A binder to this face of the DUF503 domain-containing protein from Chloroflexota had to cover exposed β-strands on which nonpolar and charged side chains lay close together. The chemical problem was to shield the greasy patches from water without leaving their polar neighbours short of partners.

Target sequence: MHLGVCRIMLHLPDSASLKDKRQVSRSLTTRIRNTFNVAVAEVEDQELWQRLTLAICCVSTDPTHANEMVSKVVAFVEEYRRDLELLDYQTEIISGV

Starting nanobody: QVQLQESGGGSVQAGGSLRLSCVASGSGFSLYRMDWYRQAPGKQRELVAGITKDGKIYYGDFVKGRFTISRDNAKNTVYLQMDSLKPEDTAVYYCAALRWLGALRSESYWGHGTQVTVSS

A model of the two together, with the target as the first chain:
């Protein structure tokens, strides 16, 4: 059994408050959950209203499929909204779980 | 382990300029994202600027083109050029280093800060 995990860091240049960030976070996490068979949550830096870090996880019996799924999520996030800027991402396949 | 030391703070009149430096000791500087934060008395810490290991740059909304971040990996140093300073820029400015260790873990380190005071 394999876990595909991914962490994505976004810059929100137009966010002026934690309320603005929470709106973006809820909208984006809802869209990801509705589009892909993955778990998603906001992690790290929750008090920083211009930074949004997401963690994504999926499970598969095929490590190539797990990697493909998390890669599709990254591509989706990168193209989702032009008012969000992808700063960094890191993916990892965890096997033997 | 990384230790960070800020310098270049001081007092300046409104409209003036300062250049902050943050020197990192330890190994692996080129692997870190480097951020500048600031904190005024009684306020929350806020992002000023950041630069990724790959050179992508981001700014806080209040910067509006007045500040420029850069890094020199050969000198283990990140810079913040601050132009057109305003009294509301008065704060302690902190350097921070962050890297991810895979998708699940991270390291972060903070400097001690340097005071910037802008008088009207």
């Amino acid at each position: 059994m394999h876990l595909g995990v991914c962490r994505i860091m976004l810059h929100l240049p137009d966010s002026a408050s934690l309320k603005d960030k929470r709106q973006v976070s809820r909208s984006l996490t809802t869209r990801i959950r509705n589009t892909f068979n993955v778990a998603v949550a906001e992690v790290e830096d929750q008090e920083l209203w211009q930074r949004l870090t997401l963690a994504i996880c999926c499970v598969s019996t095929d490590p190539t499929h797990a990697n493909e799924m998390v890669s599709k999520v990254v591509a989706f996030v990168e193209e989702y909204r032009r008012d969000l800027e992808l700063l960094d991402y890191q993916t990892e396949i965890i096997s033997g779980v | 382990q990384v230790q960070l030391q800020e310098s270049g703070g001081g007092s300046v009149q409104a409209g003036g300029s300062l250049r902050l430096s943050c020197v990192a000791s330890g190994s692996g500087f080129s692997l870190y994202r480097m951020d500048w934060y600031r904190q005024a008395p009684g306020k929350q810490r806020e992002l000023v600027a950041g630069i990724t290991k790959d050179g992508k740059i981001y700014y806080g909304d209040f910067v509006k083109g007045r500040f420029t971040i850069s890094r020199d990996n050969a000198k283990n140093t990140v810079y913040l050029q601050m132009d057109s300073l305003k009294p509301e820029d008065t704060a302690v400015y902190y350097c921070a280093a962050l890297r991810w260790l895979g998708a699940l873990r991270s390291e972060s380190y903070w400097g001690h800060g340097t005071q910037v005071t802008v008088s009207s």

All structures and outcomes were computed, so every effect on binding should be read as a prediction. Numbering ran sequentially along each chain, not by an antibody scheme, and residues not labelled as the target's belonged to the nanobody.

## Mutant 1: Ala103

The CDR3 mutation p.Ala103Pro outperformed the starting design in silico and became the parent. Proline kept alanine's packing against target Val5, Cys6, Gln90 and Thr91 and its backbone hydrogen bond to target Arg7, while a hydrogen bond to target Glu92 gave way to packing. The backbones of Gly102 and Arg105 now bonded to target Arg7, whereas Leu104 lost that bond and its contact with target Ile94. Proline's rigid ring may have settled the loop around the arginine.

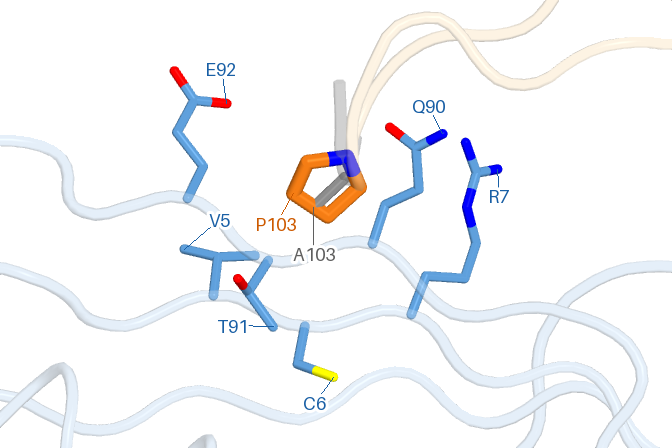
p.Ala103Pro beside target Val5, Arg7 and Glu92, with the old side chain gray, the new one orange and target residues blue. Dashes in these pictures mark polar contacts in a single prediction; only those that persist from model to model count as bonds in the text.

## Mutant 2: Pro103 and Arg105

In silico, p.Pro103Ile/p.Arg105Trp underperformed the parent. Isoleucine lost proline's contacts with target Gln90, Thr91 and Glu92, and Trp105 only grazed target Arg7, without the earlier backbone bond. The nanobody also shifted, and Trp100 left target Ile8 and Thr53. Neither mutation could be blamed alone.

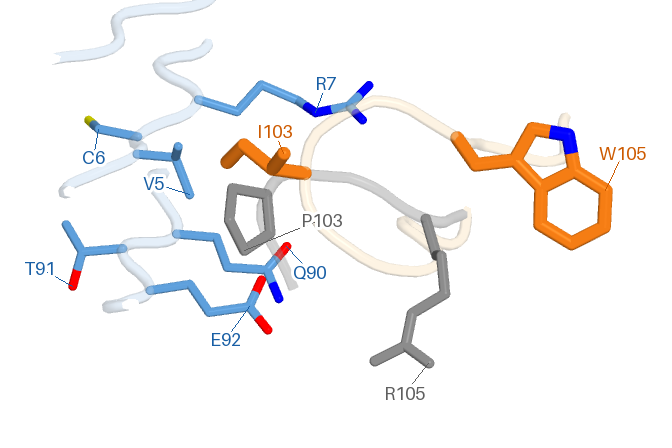
p.Pro103Ile/p.Arg105Trp with target Arg7, Gln90, Thr91 and Glu92.

## Mutant 3: Tyr58

The CDR2 mutation p.Tyr58Phe underperformed in silico. Tyrosine had lain against target His11, Arg51 and Leu87 and hydrogen-bonded to that arginine; phenylalanine kept only the leucine contact. In this parent, the hydroxyl probably helped position the ring.

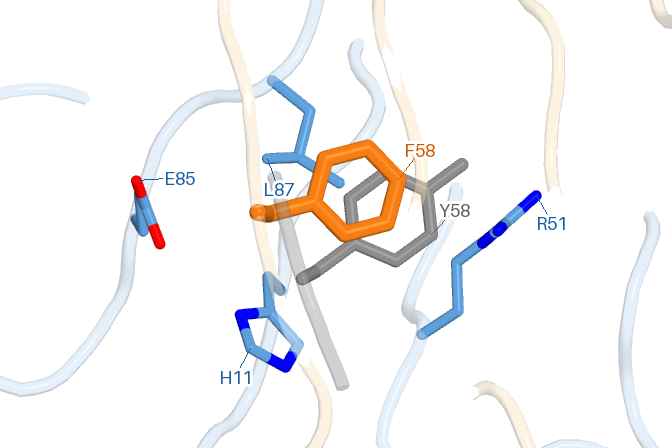
p.Tyr58Phe with target His11, Arg51 and Leu87.

## Mutant 4: Arg33

In CDR1, p.Arg33Ser roughly matched the parent in silico and was not kept. Arginine had touched target Met9 while holding its positive charge near target Arg51. Serine made no lasting contact, and Gly102 and Arg105 lost their bonds to target Arg7. These losses may have offset the relief from repulsion.

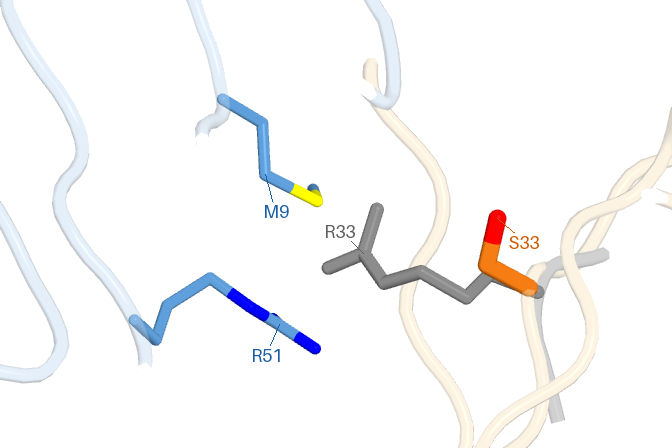
p.Arg33Ser with target Met9 and Arg51.

## Mutant 5: Lys56

With p.Lys56Met, the design underperformed by a wide margin in silico. This CDR2 lysine had hydrogen-bonded to the backbone of target Leu86. Methionine, unable to donate that bond, rested on target Leu87 instead, and Tyr58 lost target His11. Nonpolar contact was apparently a poor substitute.

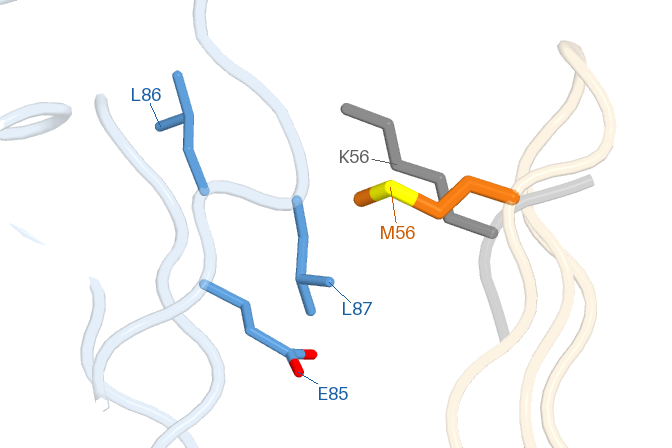
p.Lys56Met with target Glu85, Leu86 and Leu87.

## Mutant 6: Leu104

The CDR3 mutant p.Leu104Tyr greatly underperformed in silico. Leucine had sat against target Val5, but the mutant could not be placed reliably, leaving no contacts to interpret. A hydroxyl may have been unwelcome on this nonpolar patch.

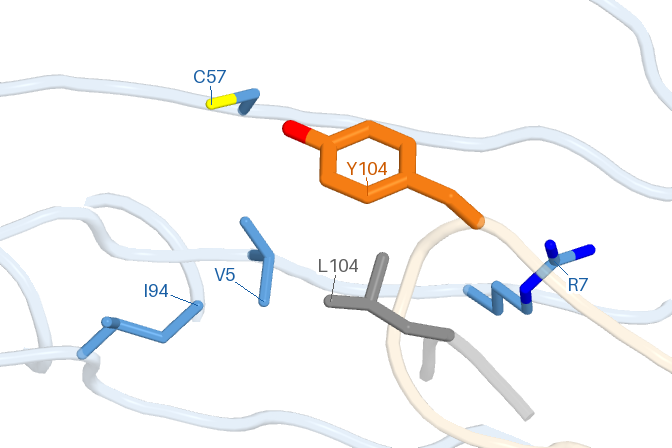
p.Leu104Tyr with target Val5 and Ile94.

## Mutant 7: Ser106

Further along CDR3, p.Ser106Tyr underperformed severely in silico. Serine had only brushed target Arg7 and Glu44. With tyrosine the binding geometry became uncertain, so crowding by the large ring was only a possible explanation.

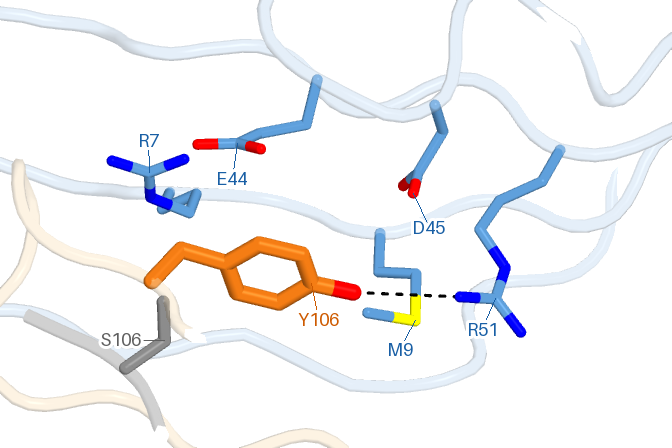
p.Ser106Tyr with target Arg7 and Glu44.

## Mutant 8: Arg33

The mutation p.Arg33Gln outperformed the parent in silico and was carried forward. Like serine, glutamine removed the positive charge near target Arg51, but it still reached target Met9, a combination that plausibly explained the gain. Elsewhere, Glu46 met target Trp49 and Trp100 lost target Tyr89.

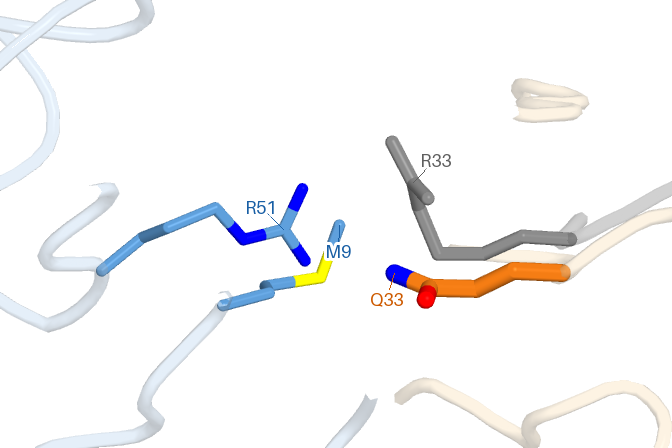
p.Arg33Gln with target Met9 and Arg51.

## Mutant 9: Gln33

Against the new parent, p.Gln33Ile underperformed in silico. Both side chains touched target Met9, so local contacts did not explain the difference. Farther away, framework Asp61 lost its packing and backbone hydrogen bond with target Gln50.

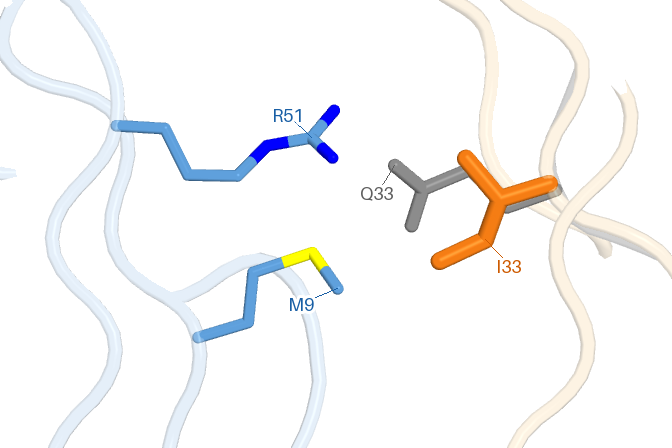
p.Gln33Ile with target Met9 and Arg51.

## Mutant 10: Tyr58 and Tyr59

The CDR2 pair p.Tyr58Thr/p.Tyr59Arg underperformed heavily in silico. Threonine retained target His11 and Leu87 but lacked the hydrogen bond to target Arg51, while position 59 stayed peripheral. Gln33 also lost target Met9, and Asp61 lost target Gln50. The two mutations' shares were unresolved.

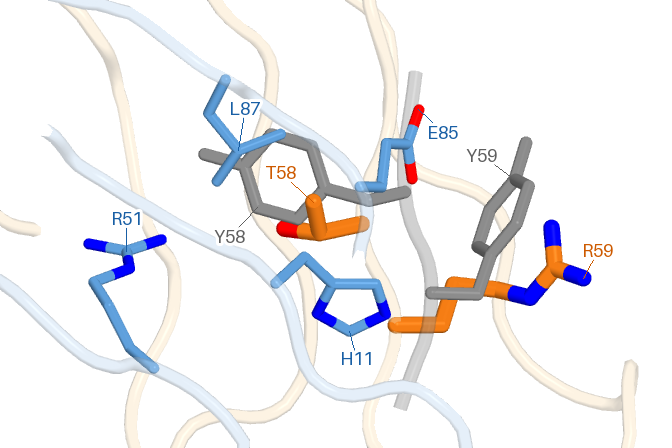
p.Tyr58Thr/p.Tyr59Arg with target His11, Arg51 and Leu87.

## Mutant 11: Arg105

In silico, p.Arg105Thr performed about as well as the parent, which was retained. Either residue bonded to target Arg7 through its backbone, which probably made this side-chain exchange tolerable.

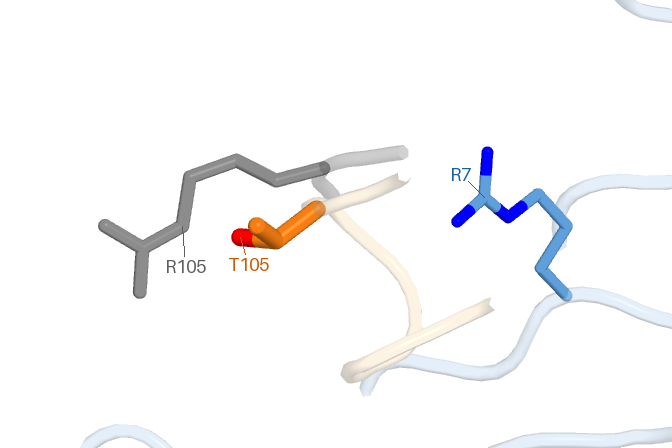
p.Arg105Thr with target Arg7.

## Mutant 12: Leu98 and Ser106

The CDR3 double mutant p.Leu98Ile/p.Ser106Ile greatly underperformed in silico. Position 98 lost its glancing contacts with target Met9 and Arg51. Ile106 pressed against target Arg7, which lost its bond from Gly102, while Trp100 left target Thr53 and Gln33 left target Met9. Bulk at 106 was again a suspect, although it was not isolated here.

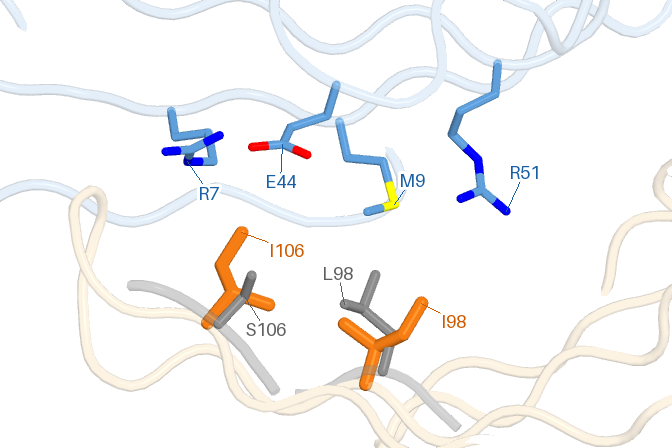
p.Leu98Ile/p.Ser106Ile with target Arg7, Met9 and Arg51.

## Mutant 13: Gln33 and Arg105

The combination p.Gln33His/p.Arg105Asp underperformed in silico. Histidine traded target Met9 for packing and a hydrogen bond with target Asp88, while Asp105 preserved the backbone bond to target Arg7. The cost could have come from leaving the methionine or from reversing the charge at 105.

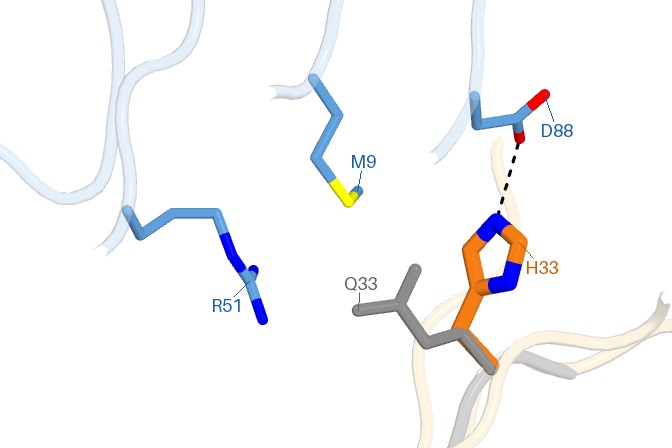
p.Gln33His with target Met9, Arg51 and Asp88.

## Mutant 14: Asp35

In CDR1, p.Asp35Ser underperformed the parent in silico. Aspartate had formed a salt bridge with target Arg51, and the short, neutral serine found no stable partner. New contacts elsewhere, including a hydrogen bond from Ser106 to target Arg7, apparently did not replace the charge pair.

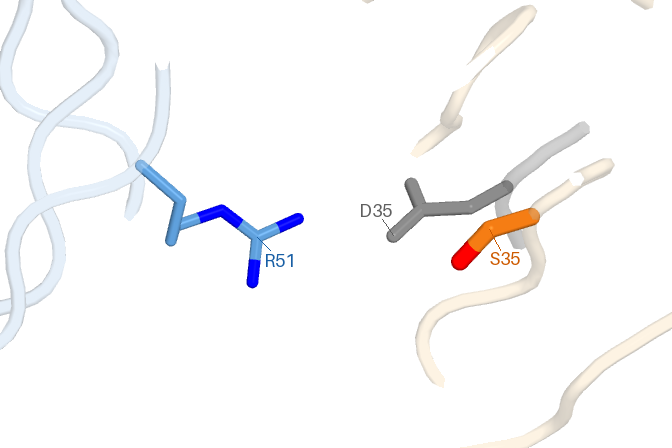
p.Asp35Ser with target Arg51.

## Mutant 15: Gln33 and Tyr58

Carrying p.Gln33Leu/p.Tyr58Thr, the nanobody underperformed in silico. Leucine maintained contact with target Met9, but threonine held only target His11, giving up target Leu87 and the bond to target Arg51. Asp61 also lost target Gln50. Either mutation could have contributed.

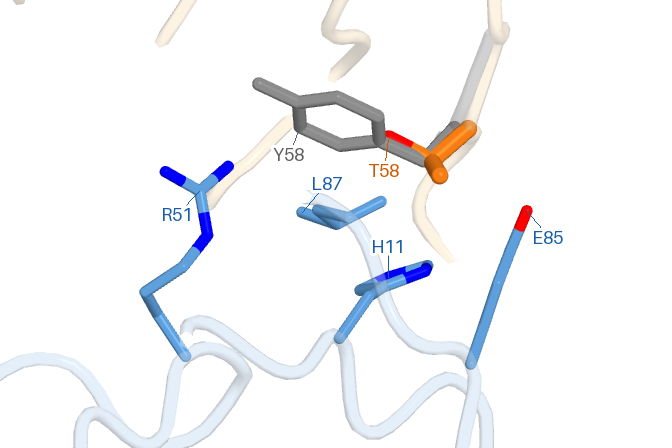
p.Tyr58Thr with target His11, Arg51 and Leu87.

## Mutant 16: Tyr59 and Leu104

The pair p.Tyr59Met/p.Leu104Phe outperformed in silico and became the parent. Met59 made a backbone hydrogen bond to target His11, which tyrosine had only skimmed. Phe104 kept target Val5 and added target Ile94, suggesting that tyrosine's earlier trouble at 104 lay in its hydroxyl rather than its ring. Neither mutation was tested alone.

Leu47 replaced Asp61 against target Gln50, and Lys56 exchanged its bond to target Leu86 for packing on target Leu87.

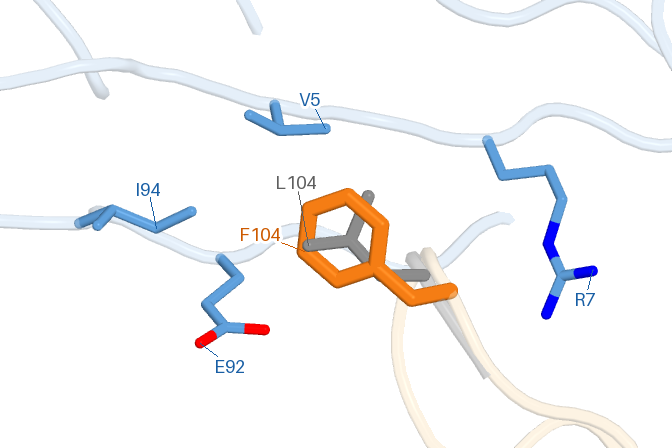
p.Leu104Phe with target Val5 and Ile94.

## Mutant 17: Phe104

In silico, p.Phe104Asp underperformed drastically. Phenylalanine had covered target Val5 and Ile94, whereas aspartate yielded no dependable model of the complex. Stripping water from a carboxylate against those hydrocarbons would probably have been costly.

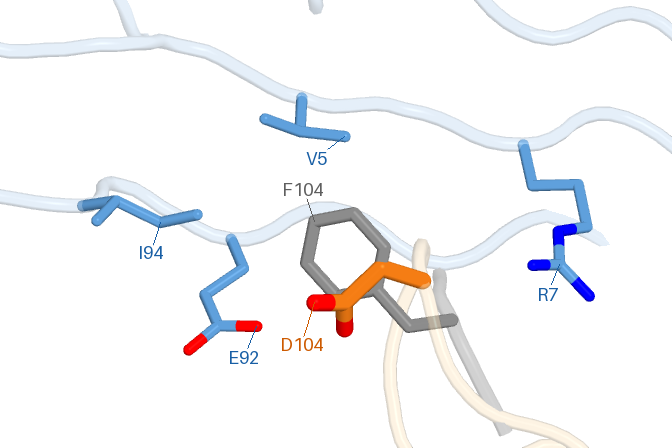
p.Phe104Asp with target Val5, Glu92 and Ile94.

## Mutant 18: Tyr58 and Met59

The mutant p.Tyr58Phe/p.Met59Ile came out about level with the parent in silico and was not adopted. Phe58 kept target His11 and Leu87, Ile59 lost the backbone bond to target His11, and Asp61 gained target Pro13 and Asp14. Tyr58 no longer bonded to target Arg51 in this parent, perhaps making its hydroxyl more dispensable than in mutant 3.

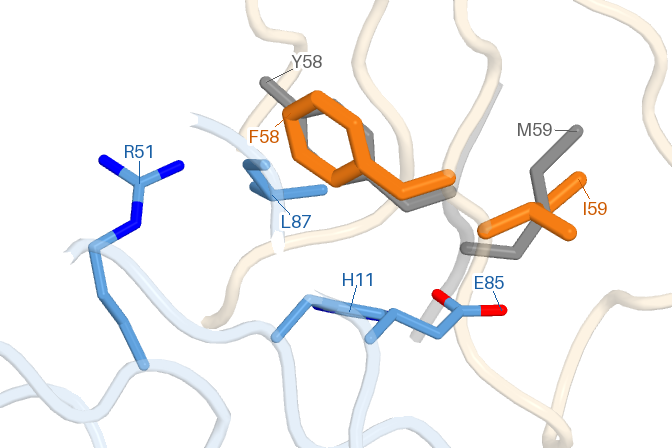
p.Tyr58Phe/p.Met59Ile with target His11, Arg51 and Leu87.

## The resulting design

Mutant 16 was the best overall and far outperformed the starting nanobody in silico. It carried p.Arg33Gln/p.Tyr59Met/p.Ala103Pro/p.Leu104Phe.

Final sequence: QVQLQESGGGSVQAGGSLRLSCVASGSGFSLYQMDWYRQAPGKQRELVAGITKDGKIYMGDFVKGRFTISRDNAKNTVYLQMDSLKPEDTAVYYCAALRWLGPFRSESYWGHGTQVTVSS

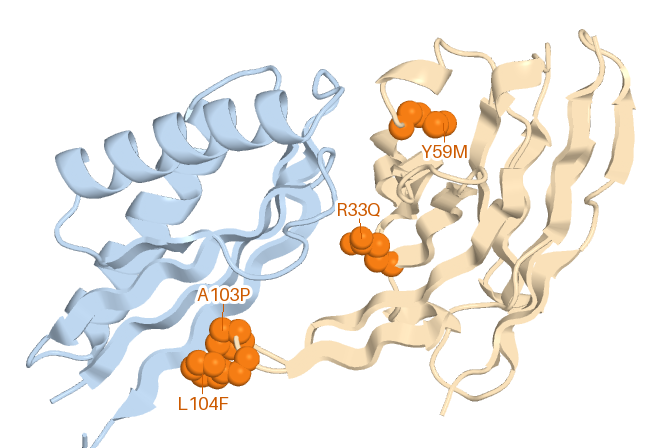
The final complex, with the target pale blue, the nanobody pale orange and side chains that differ from the start as orange spheres.

## What the predictions favored

The predictions favored a CDR3 that lay across the strands and offered backbone hydrogen bonds to target Arg7. Trp100 packed broadly, though it was never varied. Proline suited 103, and a nonpolar side chain suited 104, with phenylalanine spanning target Val5 and Ile94. Position 105 accepted arginine or threonine, while 106 did best as a small serine.

Around target Arg51, the models preferred a negative Asp35 and a neutral, polar Gln33 long enough to reach target Met9. In CDR2 they favored lysine at 56 and an aromatic ring at 58 against target His11 and Leu87, with Met59 adding a backbone bond.

They argued against tyrosine or aspartate at 104, bulk at 106, methionine at 56, isoleucine at 33, loss of the salt bridge at 35, and removal of the Tyr58 hydroxyl where it bonded to target Arg51.